The target is the type IV pilus biogenesis protein PilM from Burkholderiales.

Target sequence: MRLMPTLVFALFTGLVAIYRYQSASNIPPTQVLQAAQAGQMFVAYAGAVGAFRNSNPAFTGSVSAAQLAAQGTPFSASFLATAGNNITPFGSAGRTITTYASLPTGAINTIVSITGGDAAYGMSSGTTWTSVAPGSTSQTLATTVPNGSVVSVIQIGQ

Starting binder sequence: DELLALIRETLSNIRLLFAGYADYRVRKGMDPERARRLLERFDRYARRFEEAARRGDSAEVSRSNALMRRLHRILYESDN

Co-folded model of the target and the binder:
């Protein structure tokens, strides 16, 4: 099983990018770089929750930190304090996977960059969200999340 | 100084994912000694990366990063 090879590759790429800023004459603020790392970690988290659902297609509820670790995708306690997920029924047999986190301003820009603008990602207004895909409008969330969260919403089956 | 701290945090996050997947692979049948050796090599290359970054050695930064990426590829793609 290949859980997150593309996302791990993105983390290594980010590592070199941080170093190159260290050597540059025009260094961005640390907050910008921290937001970029937070965005990378969120994409990894959404991928891990998705992988758990793929291995557990009947699961509903929130995938625990222990469940994520058991499948080889652990996350730090500090990240998990800001993040959450919920898998809810969709139609007769499908699932909606909602992942969310309170991330620093600008993290969504890194998410757009590393995912190529994947429509599954966006920003919440609590009970609604708007995808990063151009022309997207506000949509209802199956799971209420903190206002201003970065979210990932994936609907599978029906 | 702040950038070096961010490098260390990033390396720590990468290590967490590497070690977590290695533990998963051992549960699925990978030789535990092979997993341990891969993690030890990762830790050596991560220290080399940090030391090279501290002294501004761009060639060693690139090399140590490539070595860590290769170890991660081996962990993901190797047979048990």
């Amino acid at each position: 099983m290949r859980l997150m090879p593309t996302l791990v590759f993105a983390l290594f790429t980010g590592l070199v990018a941080i170093y190159r800023y260290q050597s540059a004459s025009n260094i961005p603020p640390t907050q910008v770089l921290q937001a970029a790392q937070a965005g990378q970690m969120f994409v990894a988290y959404a991928g891990a929750v998705g992988a758990f659902r793929n291995s557990n297609p009947a699961f509903t509820g929130s995938v625990s930190a222990a469940q994520l670790a058991a499948q080889g995708t652990p996350f730090s306690a500090s990240f998990l304090a800001t993040a959450g997920n919920n898998i809810t029924p969709f139609g007769s047999a499908g699932r909606t996977i909602t992942t969310y986190a309170s991330l620093p301003t600008g993290a969504i820009n890194t998410i757009v960059s590393i995912t190529g603008g994947d429509a599954a990602y966006g920003m919440s207004s609590g009970t609604t969200w708007t995808s990063v895909a151009p022309g997207s409008t506000s949509q209802t969330l199956a799971t209420t999340v903190p206002n201003g969260s970065v979210v990932s919403v994936i609907q599978i089956g029906q | 100084d702040e950038l070096l701290a961010l490098i260390r945090e990033t390396l720590s996050n990468i290590r967490l994912l590497f070690a977590g997947y290695a533990d998963y692979r051992v549960r699925k049948g990978m030789d535990p000694e092979r997993a341990r050796r891969l993690l030890e090599r990762f830790d050596r290359y991560a220290r080399r990366f940090e030391e090279a970054a501290r002294r501004g050695d761009s060639a060693e930064v690139s090399r140590s990063n490539a070595l860590m990426r290769r170890l991660h590829r081996i962990l993901y793609e190797s047979d048990n």

All structures and outcomes here come from a structural model and are plausible predictions, untested by experiment.

## Trial 1: Y21I and S58F

The binder edits Y21I and S58F give a large predicted loss against the starting design, which remains the reference. Binder Y21 only grazes target M1 and G72, while S58 lies against target Y19 and hydrogen bonds to it. The edited binder cannot be placed reliably. A phenyl ring may be too bulky for the serine's place, but the two effects cannot be separated.

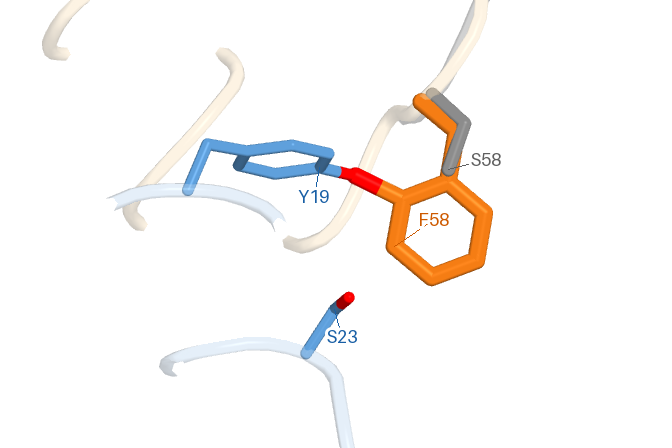
S58F beside target Y19 and S23, with the old side chain gray, the new one orange and target residues blue. Only one of the repeated predictions is pictured each time, with dashes for its possible hydrogen bonds; the description keeps to bonds found in a majority of the models.

## Trial 2: D1S and L17F

With D1S and L17F, the modelled interaction gets stronger, and both edits enter the reference. Position 1 has no lasting target contact in either form. In helix 1, L17 only brushes the target, whereas F17 packs against target M4, L7, L11, M41, P74 and F75. The larger ring probably fills a hydrophobic pocket that leucine leaves partly empty, although it is not tested alone.

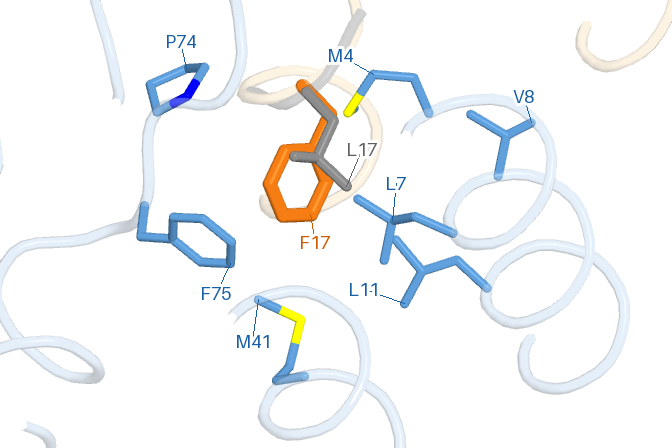
L17F among target M4, L7, L11, M41, P74 and F75.

## Trial 3: L3R, S62D and E77F

Together, L3R, S62D and E77F are predicted to impair binding, and the reference stands. In helix 1, L3 rests on target Q22; R3 instead meets target I18 and Y19 and hydrogen bonds to the target backbone at Y19 and Y21. In helix 3, D62 gains a salt bridge to target R20, and F77 reaches target P5. These additions may be outweighed around target Q22, which also loses its contacts with binder L4 and A53.

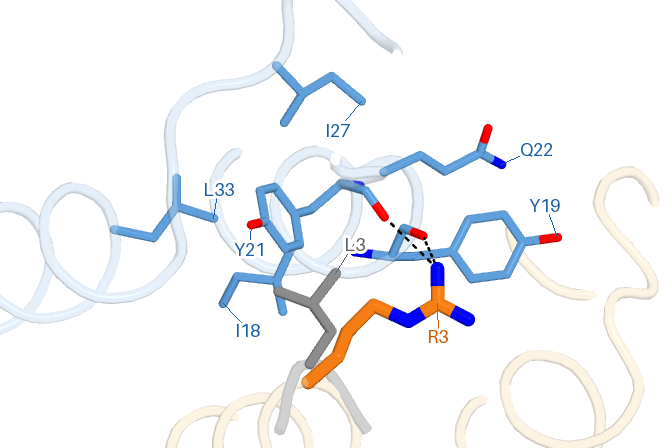
L3R with target I18, Y19, Y21 and Q22.

## Trial 4: L3R and S62D

L3R and S62D, without E77F, also bring a predicted loss and are not kept. D62 again pairs with target R20, while R3 trades target Q22 for I18. Binder L4 leaves target Q22, as does the backbone hydrogen bond from binder A53. The loss therefore does not require F77.

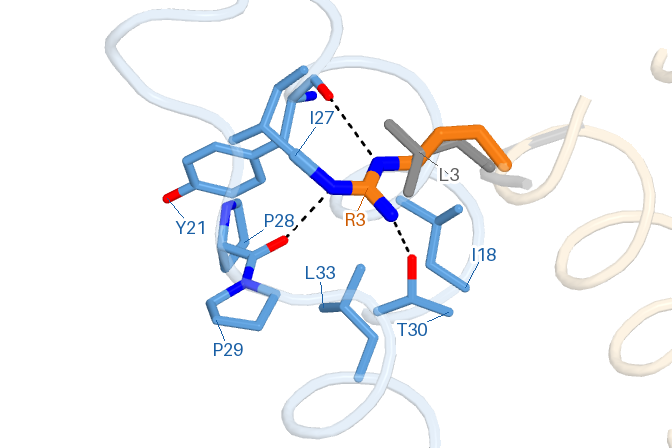
L3R near target I18, Y21, I27 and L33.

## Trial 5: L3R and S58P

The binder carrying L3R and S58P is predicted to bind worse, leaving the reference unchanged. R3 keeps contact with target Q22 and hydrogen bonds to the backbone of target Y21, but the bond from binder A53 is lost again. P58 still touches target Y19, though it lacks the hydroxyl through which serine can hydrogen bond. Either edit could contribute.

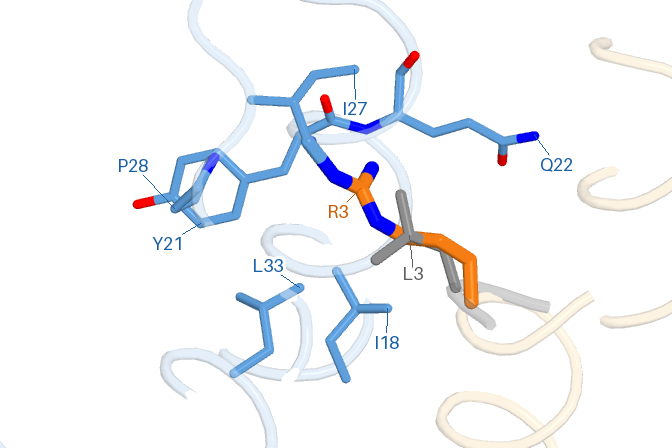
L3R alongside target Y21, Q22 and I27.

## Trial 6: L3R and L4M

The modelled interaction gets weaker with L3R and L4M, and neither is retained. R3 bonds to the backbone of target Y21, while M4 finds no steady partner. Target Q22 loses both leucine contacts and its bond to binder A53. Arginine at position 3 is common to these successive losses, which suggests that a long, charged side chain suits this site less well than leucine.

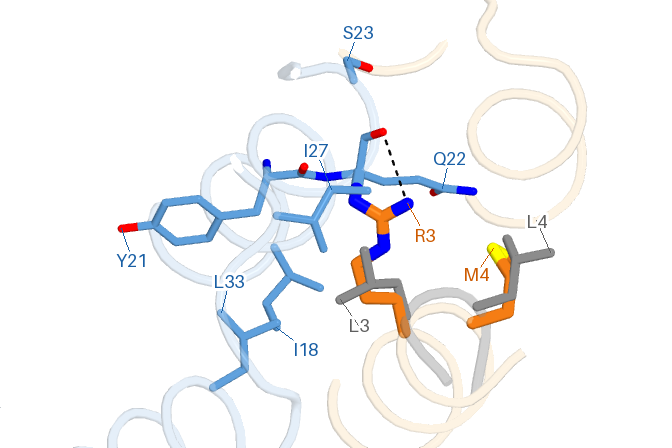
L3R and L4M with target I18, Y21, Q22 and I27.

## Trial 7: N65A, H72M and E77F

A large predicted gain follows N65A, H72M and E77F, and all three helix 3 edits join the reference. N65 touches target V16, whereas A65 sits against target F12. M72 keeps the histidine's contacts with target V8 and F12 and adds F9. F77 covers target P5 and F9, where glutamate has no steady contact. Binder R73 also reaches target F9.

Nonpolar side chains plausibly match this greasy target helix better, since they need not give up hydrogen bonds to water on burial. No single edit can take the credit. The bond from binder A53 to target Q22 disappears here too, so it is evidently dispensable.

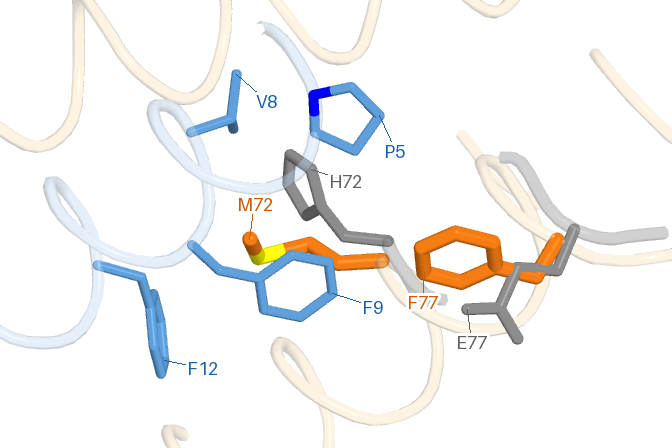
H72M and E77F with target P5, V8, F9 and F12.

## Trial 8: S62D and L67R

S62D and L67R are predicted to improve binding, and both are carried forward. S62 has no steady partner, but the carboxylate of D62 forms a salt bridge with target R20. Position 67 makes no lasting target contact as leucine or arginine. The charge pair is the likelier explanation, and its presence in a gain casts further suspicion on L3R in trials 3 and 4.

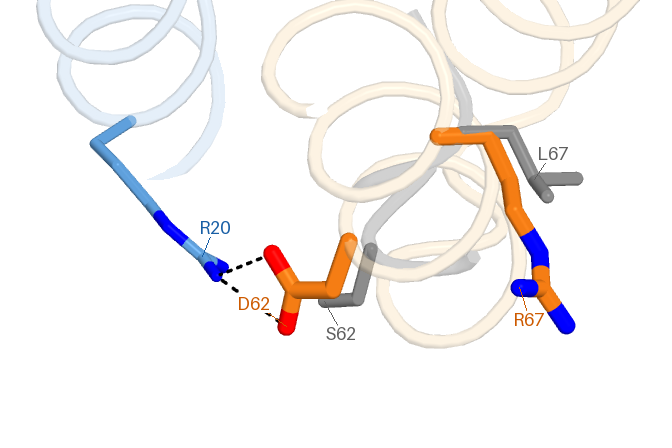
S62D and L67R, shown with target R20.

## Trial 9: L3K and Y21N

With L3K and Y21N, the design is predicted to bind far worse and is set aside. L3 lies against target Q22 and I27, while K3 only skims target I18 and T30. Binder position 21 stays marginal. Farther away, binder L16 loses target P74, and R27 loses its bond to the backbone of target A69, suggesting that helix 1 sits less snugly.

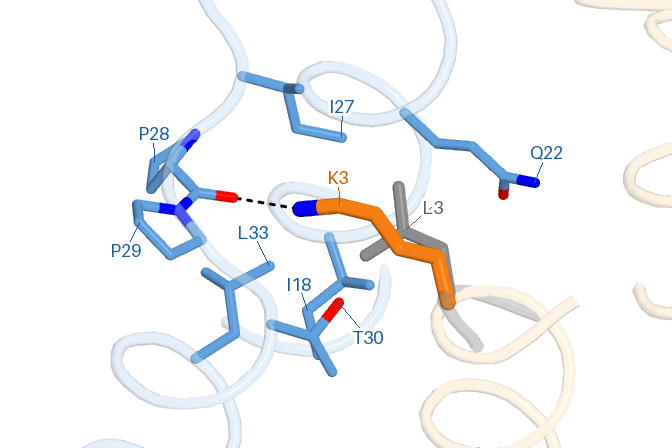
L3K near target I18, Q22, I27 and T30.

## Trial 10: Y24F

Y24F leaves predicted binding about the same, and the reference keeps tyrosine. Either ring at this helix 1 position rests on target Q71 and G72, so the hydroxyl appears to add little. Binder L3 and L4 lose contacts with target I27 and Q22, respectively, without evident cost.

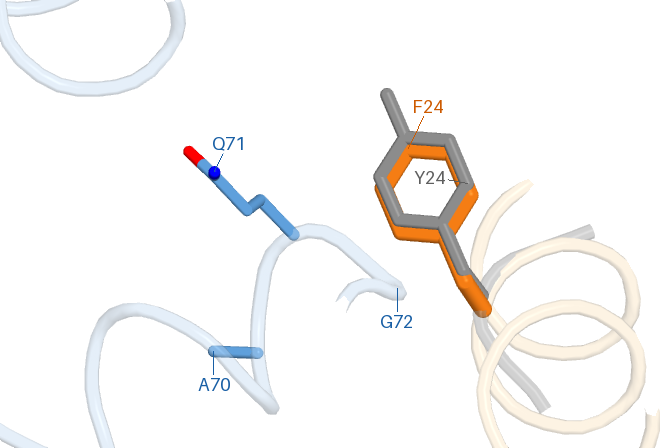
Y24F beside target A70, Q71 and G72.

## Trial 11: L4K and S58A

The modelled interaction is essentially unchanged by L4K and S58A, which are not adopted. K4 gives up the leucine's contact with target Q22. A58 loses the serine's hydrogen bond to target Y19 and scarcely reaches that residue. Neither interaction seems essential, and alanine may be tolerated because it is small.

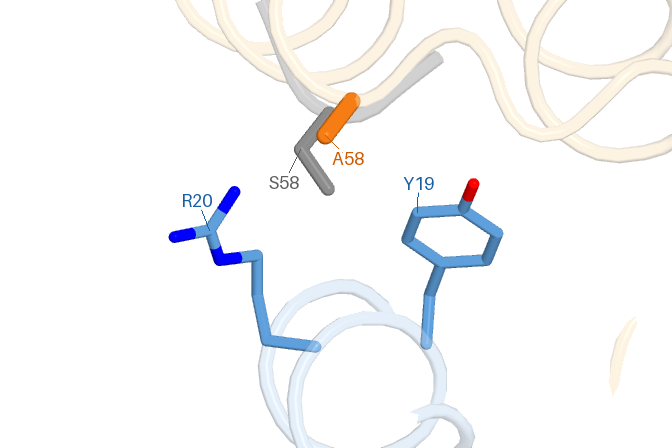
S58A with target Y19 and R20.

## Trial 12: L6R and R69L

L6R and R69L produce a large predicted loss, so the reference holds. There, L6 in helix 1 nestles among target I18, L33 and Q34, and R69 in helix 3 lies along target F9 and F12. The variant yields no dependable complex. Burying a charge at position 6 could be costly, but so could shortening the side chain that reaches both aromatic rings.

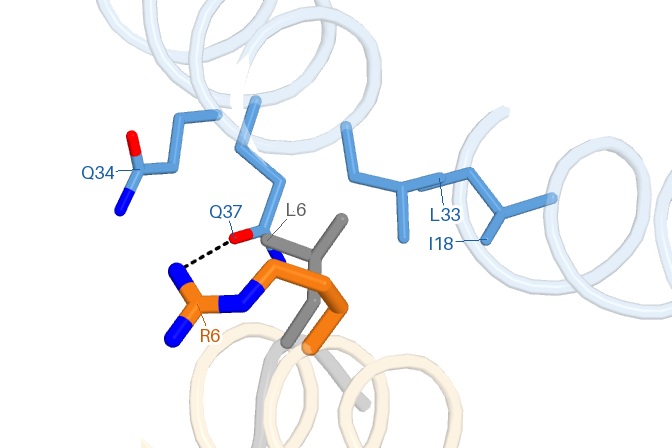
L6R among target I18, L33, Q34 and Q37.

## Trial 13: L3R and Y21R

Combining L3R with Y21R is predicted to impair binding, and both are dropped. R3 touches target I18 and Q22 and bonds to the backbone of target Y19, but lacks the leucine's contact with target I27. R21, like the tyrosine it replaces, only grazes target G72. Binder I7 loses target L15, and R27 loses its bond to target A69. Once more, a new hydrogen bond from R3 does not appear to compensate.

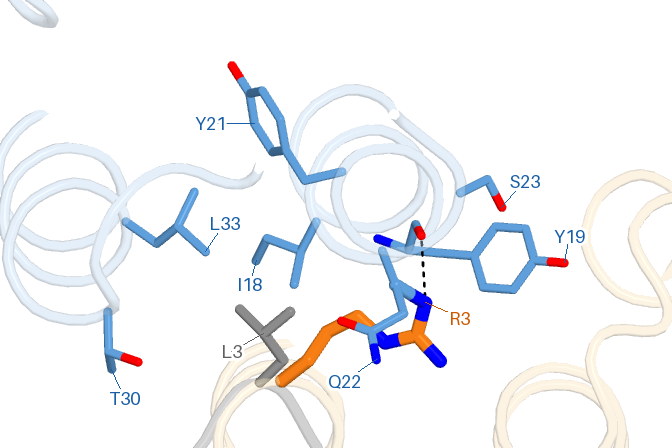
L3R beside target I18, Y19 and Q22.

## Trial 14: F49M

On its own, F49M gives a predicted gain and becomes part of the reference. From helix 2, F49 contacts target L15, whereas M49 reaches target F12 and Y19. Flexible methionine may fit between these rings more easily than rigid phenylalanine. Helix 1 also adjusts: binder L6 and T10 gain contacts with target Q37, while E2 loses a hydrogen bond to target T30. Part of the benefit may thus be indirect.

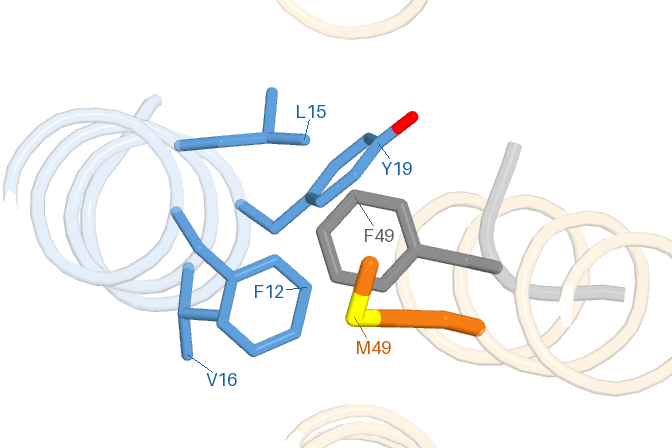
F49M with target F12, L15, V16 and Y19.

## Trial 15: L16Q and G20L

The modelled interaction gets much weaker with L16Q and G20L, and neither helix 1 edit is kept. L16 lies against the target loop at P74, F75 and S76, and G20 lightly touches target G72 and P74. The variant's placement is too uncertain to read contacts from. Glutamine may spoil the nonpolar packing, or leucine may crowd the loop where glycine leaves room.

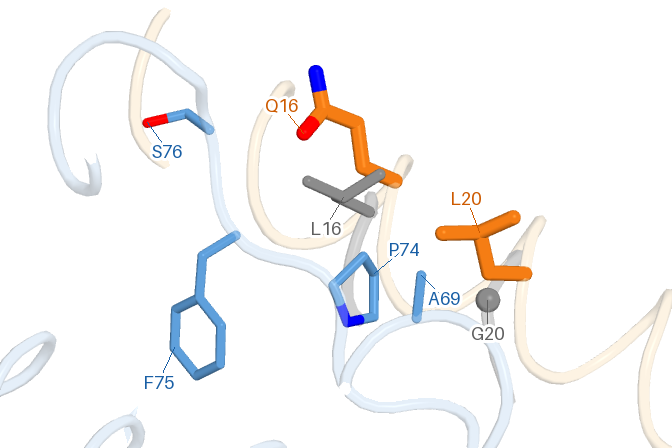
L16Q and G20L near target A69, P74, F75 and S76.

## Trial 16: E2N and N13I

E2N and N13I are predicted to impair binding severely, leaving the reference in place. In helix 1, E2 touches target T30 and N13 touches target M41. No reliable arrangement emerges after the edits, and the old contacts do not explain the loss, since isoleucine would ordinarily suit a neighbouring methionine.

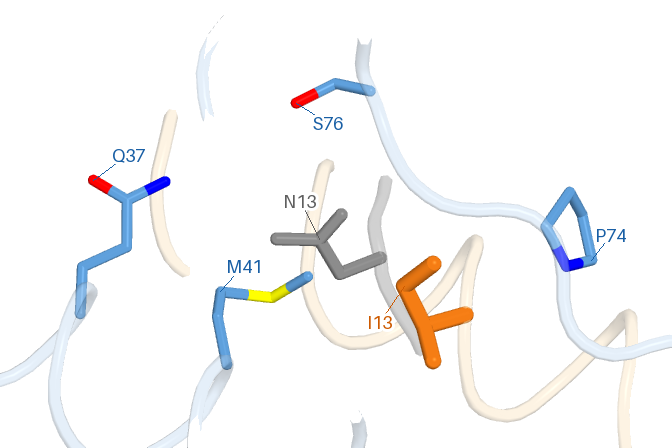
N13I with target Q37, M41, P74 and S76.

## Trial 17: S58D and A65V

A large predicted loss accompanies S58D and A65V, which are discarded. In the current reference S58 hydrogen bonds to target R20; D58 bonds to target Y19 instead. V65 touches target F12 and V16, just as A65 now does. Meanwhile, binder L6 and T10 lose contacts with target Q37, and I14 leaves target L15. Branched valine may wedge the helices apart, or aspartate may be costly to bury.

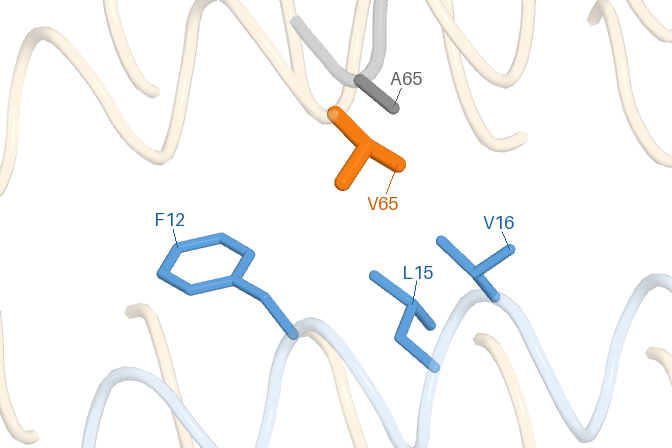
A65V beside target F12, L15 and V16.

## Trial 18: I14V, M49Q and R69N

With I14V, M49Q and R69N, the binder is predicted to bind much worse, and the reference stays. I14 spans target L11, F12 and L15, but the shorter V14 retains only F12. Q49 gives up target F12 and Y19 and merely brushes V16. N69 leaves target F12 and hardly reaches F9. All three edits thin the packing on the same hydrophobic surface, which probably explains their joint effect.

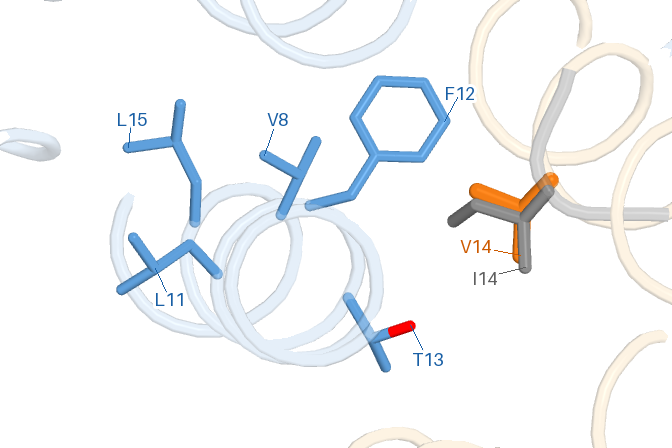
I14V among target V8, L11, F12 and L15.

## What the predictions favor

The best design overall is the reference from trial 14, a large predicted gain over the start, with a confidently modelled interface. It carries D1S, L17F, F49M, S62D, N65A, L67R, H72M and E77F.

Final binder sequence: SELLALIRETLSNIRLFFAGYADYRVRKGMDPERARRLLERFDRYARRMEEAARRGDSAEVDRSAARMRRLMRILYFSDN

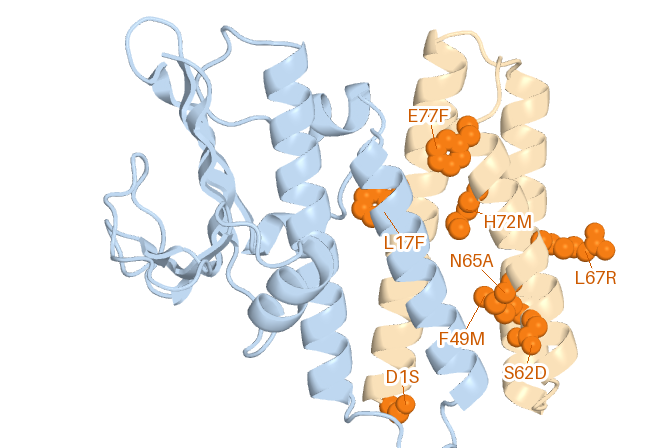
The final complex, with the target pale blue, the binder pale orange and side chains that differ from the start as orange spheres.

The predictions favor a binder that wraps the target's hydrophobic helix, from M4 to Y19, in closely fitting nonpolar side chains. Binder helix 1 supplies aliphatic L3, I7, L11 and I14, and an aromatic F17 for the pocket lined by target M4, L11, M41 and F75. Helix 2 offers flexible M49. Helix 3 adds small A65, methionines at 68 and 72, the long chain of R69 and aromatic rings at 76 and 77.

Around this core, binder L6 covers target L33, while L16 and a ring at 24 meet the target stretch from Q71 to S76. Polar groups have specific partners: binder D62 with target R20, T10 with target Q37, and R27 with the target backbone at A69 and A70.

The changes to avoid are less certain, because they come from combined edits. The predictions most consistently disfavor positive charge at binder position 3. They also caution against charged or polar replacements at 6, 16 and 49, shorter side chains at 14 and 69, added bulk at 20, 58 and 65, and replacing binder Y21 or the E2 and N13 pair. Across these trials, they reward well-fitted nonpolar packing more dependably than extra hydrogen bonds.